# A nanobody against a Butyricimonas DUF2693 protein

The target is a DUF2693 domain-containing protein from Butyricimonas, and the sequence used here may represent just one of its domains. The binder is a 119-residue nanobody.

Target sequence: MKALTINTNNIIMNTVKCVHNNMDIATAMRKGLMLEILKKRMMRGEVVRFCYQKLNSSIRFAVGTLQAEAVQSKITGNGLSKRYFNMFVYIDLQKMAWRGFKPEKLIGIID

Starting nanobody: EVQLVESGGGLVQPGGSLRLSCAASGRTSGIFVMGWFRQAPGQEREFVALIKWSDGRTDYSDSAKGRFTISRDNAKNTVYLQMNSLKPEDTGVYFCAALVNRGKLSIYWGQGTQVTVSS

Predicted starting complex, target first:
Amino acid sequence: MKALTINTNNIIMNTVKCVHNNMDIATAMRKGLMLEILKKRMMRGEVVRFCYQKLNSSIRFAVGTLQAEAVQSKITGNGLSKRYFNMFVYIDLQKMAWRGFKPEKLIGIID
Amino acid sequence: EVQLVESGGGLVQPGGSLRLSCAASGRTSGIFVMGWFRQAPGQEREFVALIKWSDGRTDYSDSAKGRFTISRDNAKNTVYLQMNSLKPEDTGVYFCAALVNRGKLSIYWGQGTQVTVSS
């Protein structure tokens, strides 16, 4: 419904993270875009269903959100930064807690 | 700061019903999501149900679907959990949680209310 404001620099940075994990460039670019879309939908106040591969290789079907860009940058600059270094960080509503996943492990956006 | 106070827990026989309430007080503007979680002794806290405050959309754990109903009263800043067809496996401390957006996302937890399902 509402238009998303896609940031090309964020897509590039996401893509670089994926390439650094031995992903081919075409796959990395698709994930880079998907990561930016996921972030922007959450930041505008959507509750998004998505899935990713966890550090233990199992698949997490998650329901999450992230409503303010200022909140995201404060999290990466303090409290959780060491724990979630180089991760996509979101509020997992089924855990009611901040969680993170490696950006290259995003599988898809379900809704 | 938001304070969450659960009530309605107790002892009930299998097949019975309970209705839990959670009232939010304090700086309650910006409540975005409220939900219920539970924890049995020696186990991790687990998700039960959530409700999005603005539109009333809900999500349930597999164990809750068909038996539990989450609802809200926006005017009272209160969320409810109607629990039907209770089983011994539902025994545990039930916690209310709130995600509040006031430009910063904050998570608040209640202290919990005990639910015991036993003969």

Residues are numbered sequentially along each chain, not by an antibody scheme. The target's site combines strand residues R49, V63, T65, I91, M96, A97 and W98 with loop residues G45, V47, Q67, L93, Q94, K95 and D111. At the start, the binder's CDR1 and CDR2 meet around target L93, CDR3 lies across Q67, I91 and M96, and framework residues F37, F47 and W109 cover Q94 to M96.

All structures and binding effects here are model predictions, not experimental findings. Each trial makes several swaps in the parent, the best binder so far.

## The binder loops around target L93 and I91

Trial 1 swaps V to T at position 33 and L to Y at position 99, where the binder rests on target L93 and I91, respectively. If these swaps are introduced, binding is predicted to weaken sharply. No reliable bound arrangement emerges, possibly because both swaps bring hydroxyl groups to a nonpolar patch.

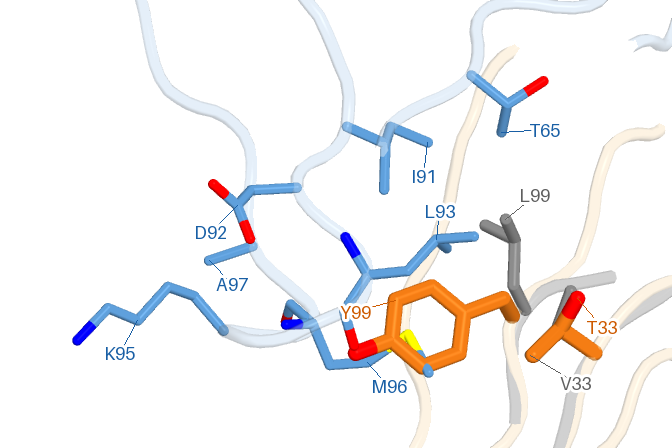
V to T at position 33 and L to Y at position 99, laid onto the parent's pose near target I91 and L93, with old side chains gray, new ones orange and target residues blue. In every panel, a dashed line is a polar contact in that particular model; a bond that most other predictions lack is treated as absent in the text.

Trial 2 swaps F to D at position 32, L to F at position 50, V to F at position 100 and K to W at position 104. Binder F32 lies against target G45 and T65, and L50 against L93; V100 has no lasting contact, and K104 grazes target V71. Binding is expected to increase, and this variant becomes the parent.

Binder F50 now spans target V47, V63 and L93, while binder R57 gains packing and a backbone hydrogen bond at V47. D32 and F100 make no stable contact, and W104 only brushes target Q67. The ring's wider nonpolar coverage at position 50 is a plausible cause, though it is not isolated.

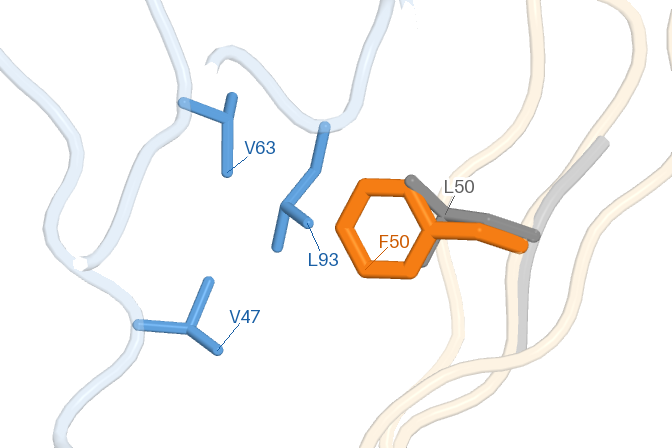
L to F at position 50, beside target V47, V63 and L93.

## CDR3 along target I91, M96 and W98

Trial 3 swaps A to V at position 97, L to H at position 99, L to V at position 105 and I to L at position 107. Binder A97 touches target M96, L99 touches I91, L105 touches L66, Q67, I91 and W98, and I107 touches M96 and A97. Predicted binding is far down against the parent, and the complex is unresolved. Reshaping so much of one face of CDR3 may spoil its fit.

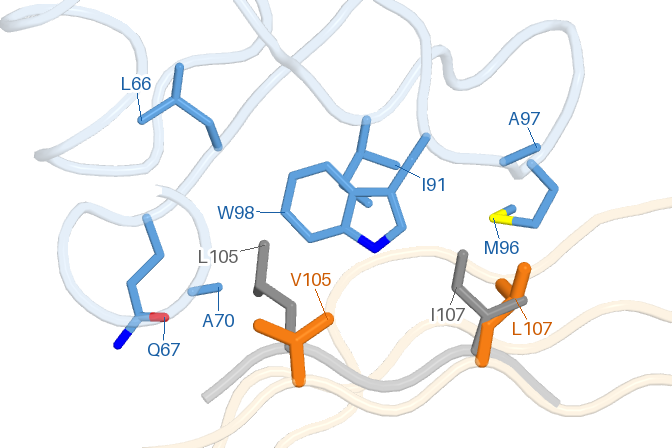
L to V at position 105 and I to L at position 107, overlaid on the parent's pose near target I91, M96 and W98.

Trial 4 swaps V to F at position 33, L to N at position 99, L to W at position 105 and I to V at position 107. The old side chains cover target L93, I91, W98 and M96. This binder should bind much less avidly than the parent. It has no dependable placement; the large rings may crowd the interface while N99 gives up nonpolar surface.

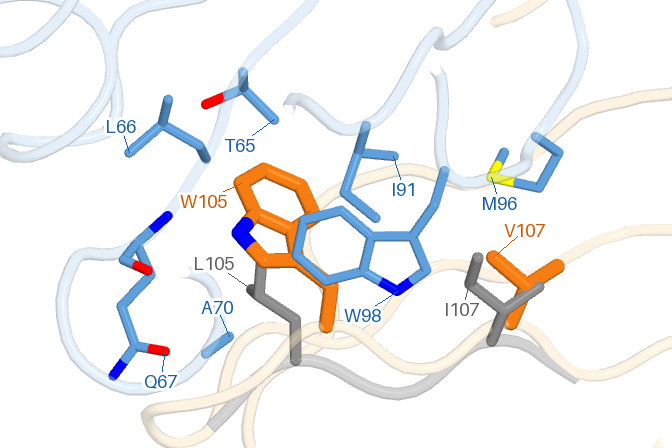
L to W at position 105 and I to V at position 107, overlaid on the parent's pose near target Q67, M96 and W98.

Trial 5 swaps F to L at position 50, L to W at position 99, G to S at position 103 and L to Y at position 105. Binder F50 covers the patch around target V63, both leucines meet I91, and G103 skims Q67 and E69. Computationally, the variant binds very unfavorably compared with the parent. Its position is uncertain, and aromatic rings side by side may be too bulky over target I91.

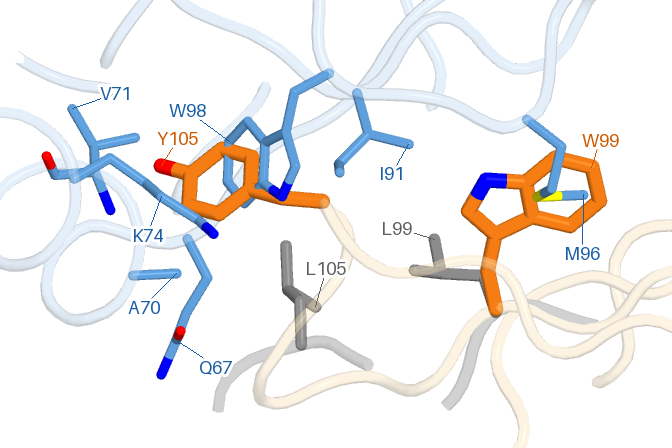
L to W at position 99 and L to Y at position 105, overlaid on the parent's pose near target Q67, I91 and W98.

## CDR2 and the neighboring loops

Trial 6 swaps F to L at position 50 and W to K at position 104, restoring the starting residues. Binder F50 reaches target V47, V63 and L93, whereas W104 only brushes Q67. Predicted affinity decreases. L50 keeps only L93, and K104 makes no lasting contact. Binder R57 also loses its packing on target V47, and binder D59 its hydrogen bond to Q94. Since W104 contributes so little contact, the lost ring at position 50 is the likelier cause.

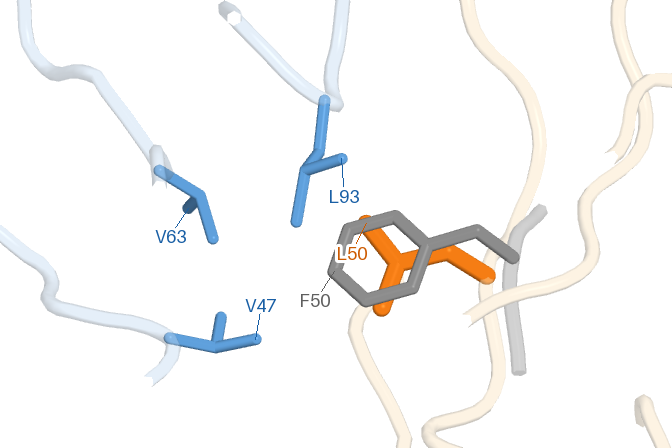
F to L at position 50, beside target V47, V63 and L93.

Trial 7 swaps V to L at position 33, T to P at position 58, A to R at position 97 and L to N at position 99. The old residues meet target L93, R49 (faintly), M96 and I91, respectively. With these swaps, binding is predicted to weaken greatly. No clear complex forms in the model. Charged and polar groups probably suit M96 and I91 poorly, and proline may distort the binder's strand.

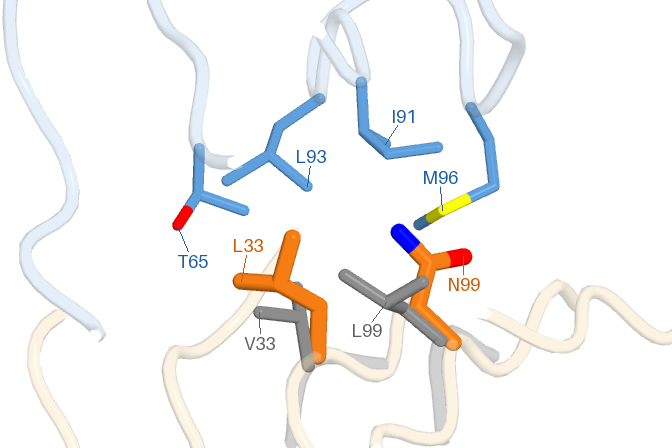
V to L at position 33 and L to N at position 99, overlaid on the parent's pose near target I91 and L93.

Trial 8 swaps K to F at position 52, R to I at position 57, T to D at position 58 and G to V at position 103. Binder K52 and R57 lie against target V47 and hydrogen-bond to the backbone of G45 and V47, respectively. R57 also forms a salt bridge with target D111, despite the like charge of nearby R49. Binder T58 and G103 make only glancing contacts. Binding is expected to fall steeply, and no trustworthy pose remains. Nonpolar side chains at positions 52 and 57 cannot supply those polar bonds, which may explain the loss.

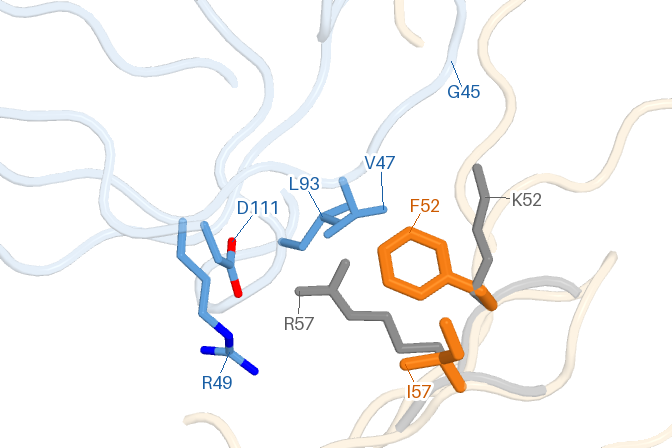
K to F at position 52 and R to I at position 57, overlaid on the parent's pose near target G45, V47 and D111.

## CDR3 between target Q67 and M96

Trial 9 swaps A to L at position 97, L to A at position 99, L to I at position 105 and I to V at position 107, all facing the surface around target I91 and M96. Modelled binding is far below the parent's, with no settled pose. Every replacement is nonpolar, so shape probably matters as well as hydrophobicity.

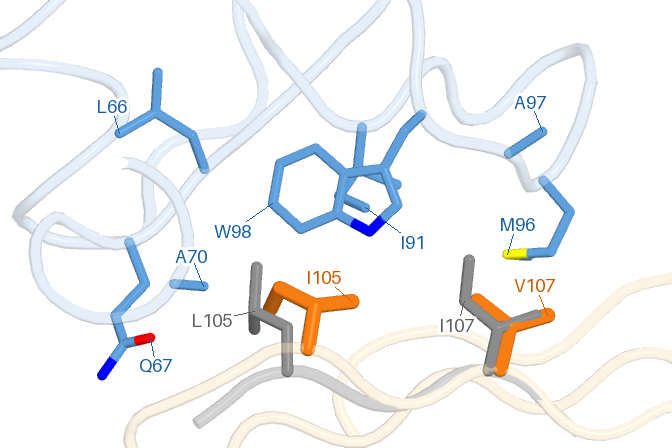
L to I at position 105 and I to V at position 107, overlaid on the parent's pose near target I91, M96 and W98.

Trial 10 swaps L to K at position 105 and I to L at position 107. Binder L105 touches target L66, Q67, I91 and W98, and I107 touches M96 and A97. The variant should bind far less avidly. K105 retains Q67 and I91 but loses L66 and W98, while L107 keeps only M96. Thinner packing and a charge near nonpolar surface may both contribute.

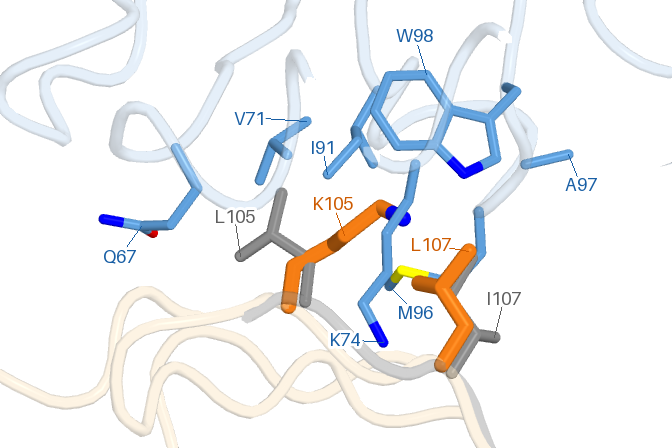
L to K at position 105 and I to L at position 107, near target Q67, I91, M96 and W98.

Trial 11 swaps L to S at position 99 and L to V at position 105, shortening both binder leucines that meet target I91. In the calculation, this variant compares very poorly with the parent and cannot be placed reliably. Shortening both may leave I91 uncovered.

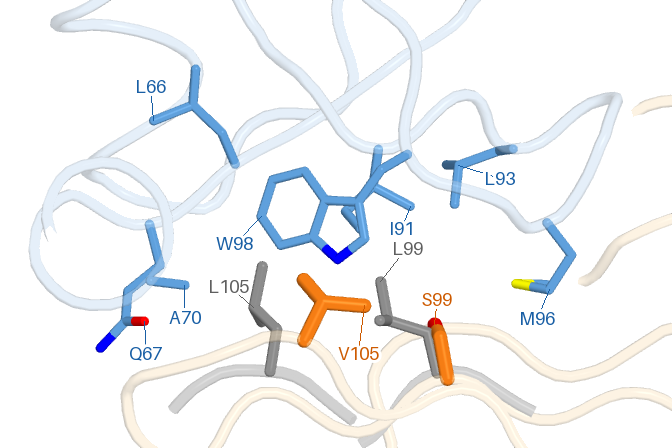
L to S at position 99 and L to V at position 105, overlaid on the parent's pose near target Q67, I91 and W98.

Trial 12 swaps R to N at position 102 and L to T at position 105. Binder R102 has no stable partner, while L105 lies against target L66, Q67, I91 and W98. Predicted affinity increases, and both swaps carry forward into the new parent.

T105 gives up L66 and I91 but still rests against Q67 and W98, and it hydrogen-bonds to Q67. Binder D32 gains a hydrogen bond to the same glutamine, while N102 stays free of lasting contact. Threonine is about the size of valine but offers a hydroxyl to Q67's amide, which may repay the lost packing. An indirect effect of N102 remains possible.

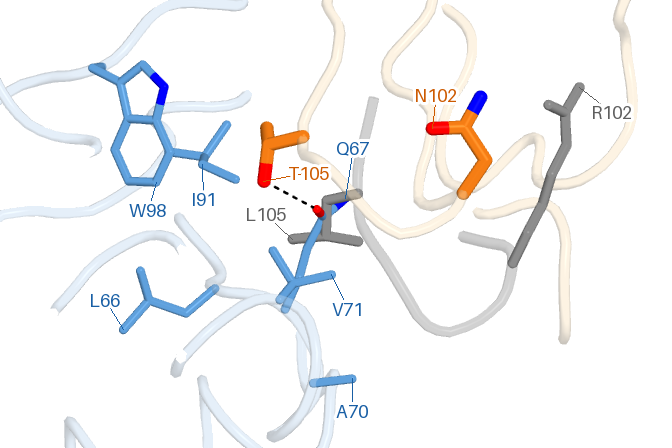
R to N at position 102 and L to T at position 105, near target Q67, I91 and W98.

## The surface from target R49 to M96

Trial 13 swaps G to M at position 35 and F to D at position 50. Binder G35 grazes target M96, and F50 covers V47, V63 and L93. If both swaps are made, binding is predicted to weaken severely. The model finds no convincing pose. Aspartate would bury a charge on a nonpolar patch, and methionine may lack room.

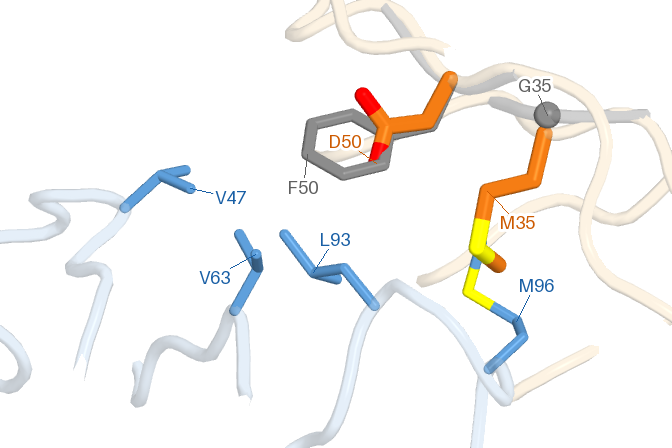
G to M at position 35 and F to D at position 50, overlaid on the parent's pose near target V47, V63, L93 and M96.

Trial 14 swaps G to L at position 35, close to target M96, and D to K at position 59, where the binder forms a salt bridge with target R49. Binding is expected to decrease greatly, leaving the complex ill-defined. Lysine would turn attraction to R49 into repulsion, although bulk at position 35 could also be responsible.

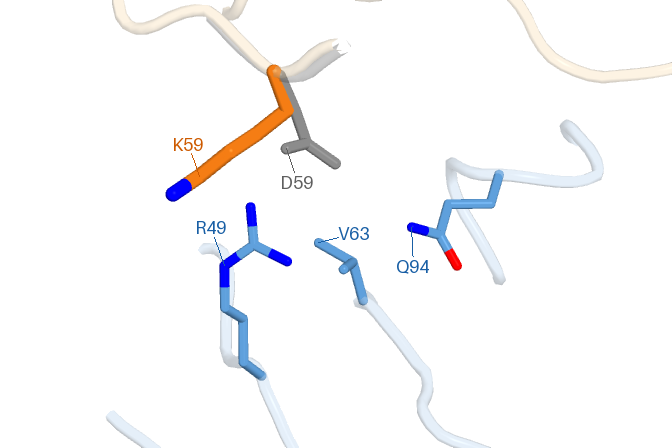
D to K at position 59, overlaid on the parent's pose near target R49, V63 and Q94.

Trial 15 swaps D to Y at position 59 and N to A at position 101. Binder D59 pairs with target R49, and N101 leans on Q67. Predicted binding is sharply down, without a credible pose. Position 35 is untouched this time, which strengthens the case for the salt bridge, though losing N101 may also matter.

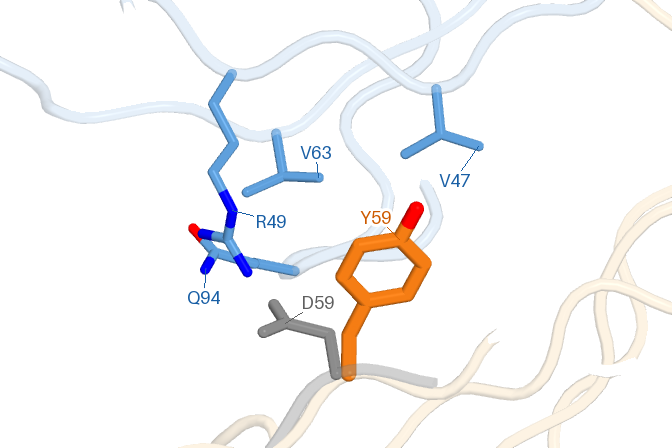
D to Y at position 59, overlaid on the parent's pose near target V47, R49 and Q94.

Trial 16 swaps F to R at position 50, A to Y at position 97, F to G at position 100 and G to S at position 103. Binder F50 covers the patch around target V63, A97 meets M96, F100's backbone hydrogen-bonds to Q67, and G103 has no regular partner. This binder should bind much less avidly, and its placement is unclear. Charge at position 50, crowding at 97 and a looser CDR3 are all possible causes.

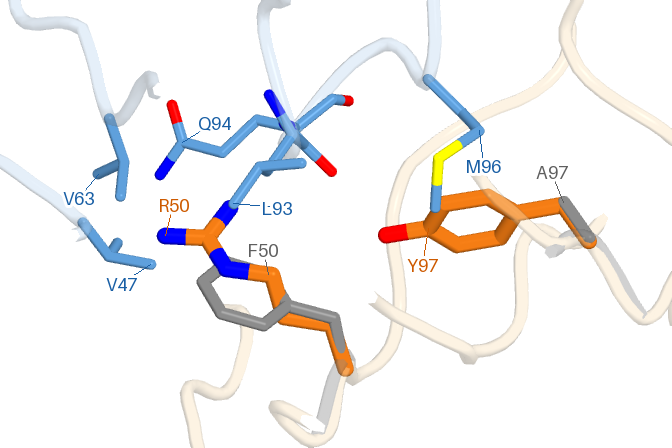
F to R at position 50 and A to Y at position 97, overlaid on the parent's pose near target V63, L93 and M96.

Trial 17 swaps K to F at position 52 and A to P at position 97. Binder K52 engages target V47 and the backbone of G45, while A97 meets M96. Computed binding is highly unfavorable beside the parent's, and no firm pose appears. Phenylalanine cannot make lysine's hydrogen bond, and proline may disrupt the strand leading into CDR3.

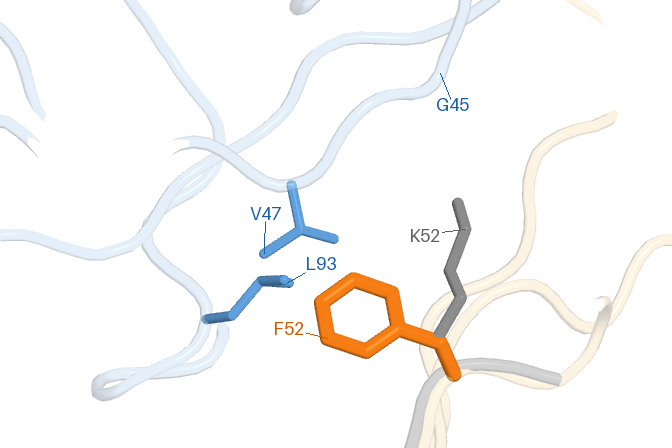
K to F at position 52, overlaid on the parent's pose near target G45, V47 and L93.

Trial 18 swaps G to V at position 35 and A to I at position 98, where the binder only skims target M96. Predicted affinity drops steeply, and the docking becomes uncertain. Such faint contacts do not explain the loss; branched side chains may instead disturb the nanobody's own packing.

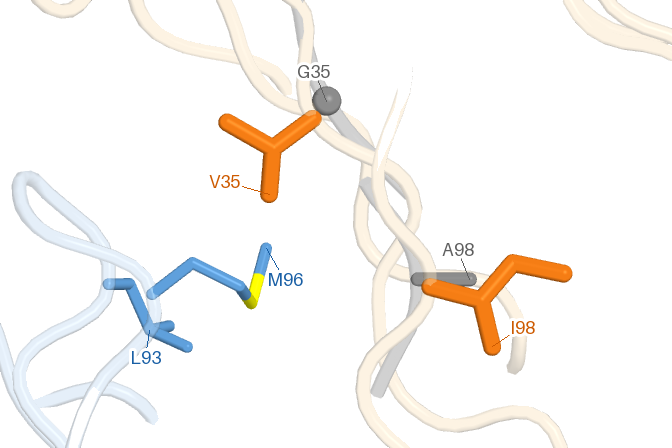
G to V at position 35 and A to I at position 98, overlaid on the parent's pose near target L93 and M96.

Trial 19 swaps R to Y at position 57 and L to I at position 99. Binder R57 engages target V47 and D111 and sits near R49, while L99 rests on I91. With these swaps, binding is predicted to weaken.

Y57 stays against V47 and hydrogen-bonds to R49, but the salt bridge and backbone bond are gone. I99 touches both I91 and M96, and binder T105 and I107 add packing on target I91 and A97. However, binder D32 and T105 lose their hydrogen bonds to Q67, and F50 slips off V47. The added packing apparently does not offset these losses.

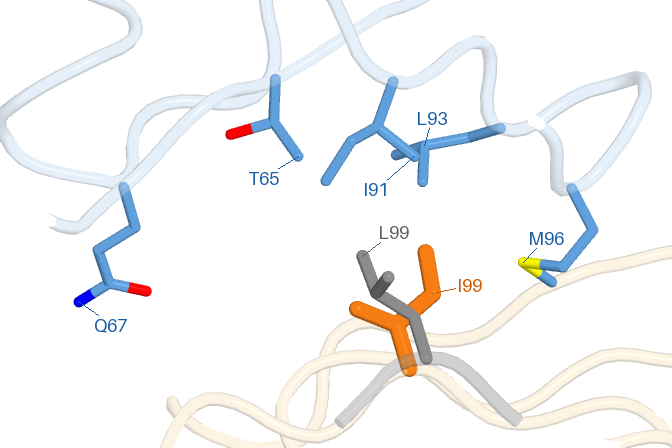
L to I at position 99, near target Q67, I91 and M96.

## The whole interface

The best design comes from trial 12. It carries D32, F50, F100 and W104 from trial 2, together with N102 and T105. Its predicted binding is far better than the starting design's, and its modelled interface is moderately confident.

Final nanobody: EVQLVESGGGLVQPGGSLRLSCAASGRTSGIDVMGWFRQAPGQEREFVAFIKWSDGRTDYSDSAKGRFTISRDNAKNTVYLQMNSLKPEDTGVYFCAALFNNGWTSIYWGQGTQVTVSS

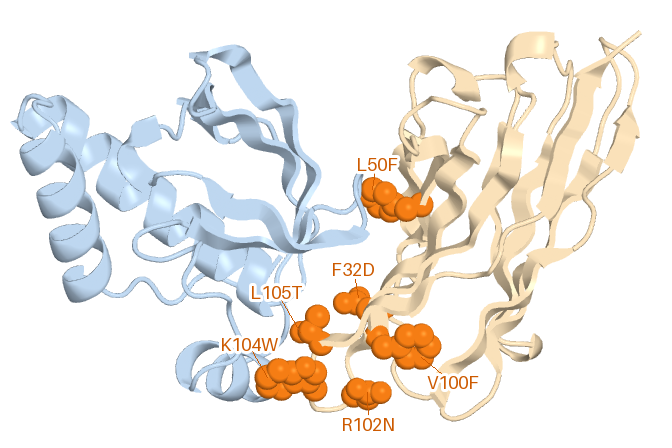
The final complex, with the target pale blue, the binder pale orange and side chains that differ from the start as orange spheres.

Because swaps come in groups, preferences at single positions are inferences. The predictions favor a nonpolar center: an aromatic ring at binder position 50 over target V47, V63 and L93, valine at 33 against L93, and leucine at 99 against I91. Around target M96, the favored designs keep binder A97 and I107, alongside framework F37 and W109, with F47 beside target Q94.

At the edges, the predictions favor matched polar partners. Binder K52 and R57 bond to the target's backbone, R57 pairs with target D111, and binder D59 pairs with target R49. Target Q67 makes hydrogen bonds with binder D32, the backbone of F100 and the small hydroxyl-bearing side chain of T105.

The predictions argue against charge at binder position 50, added bulk at 35 or 97, polar, small or aromatic replacements at 99, and extra packing gained at the expense of the surrounding hydrogen bonds and salt bridges.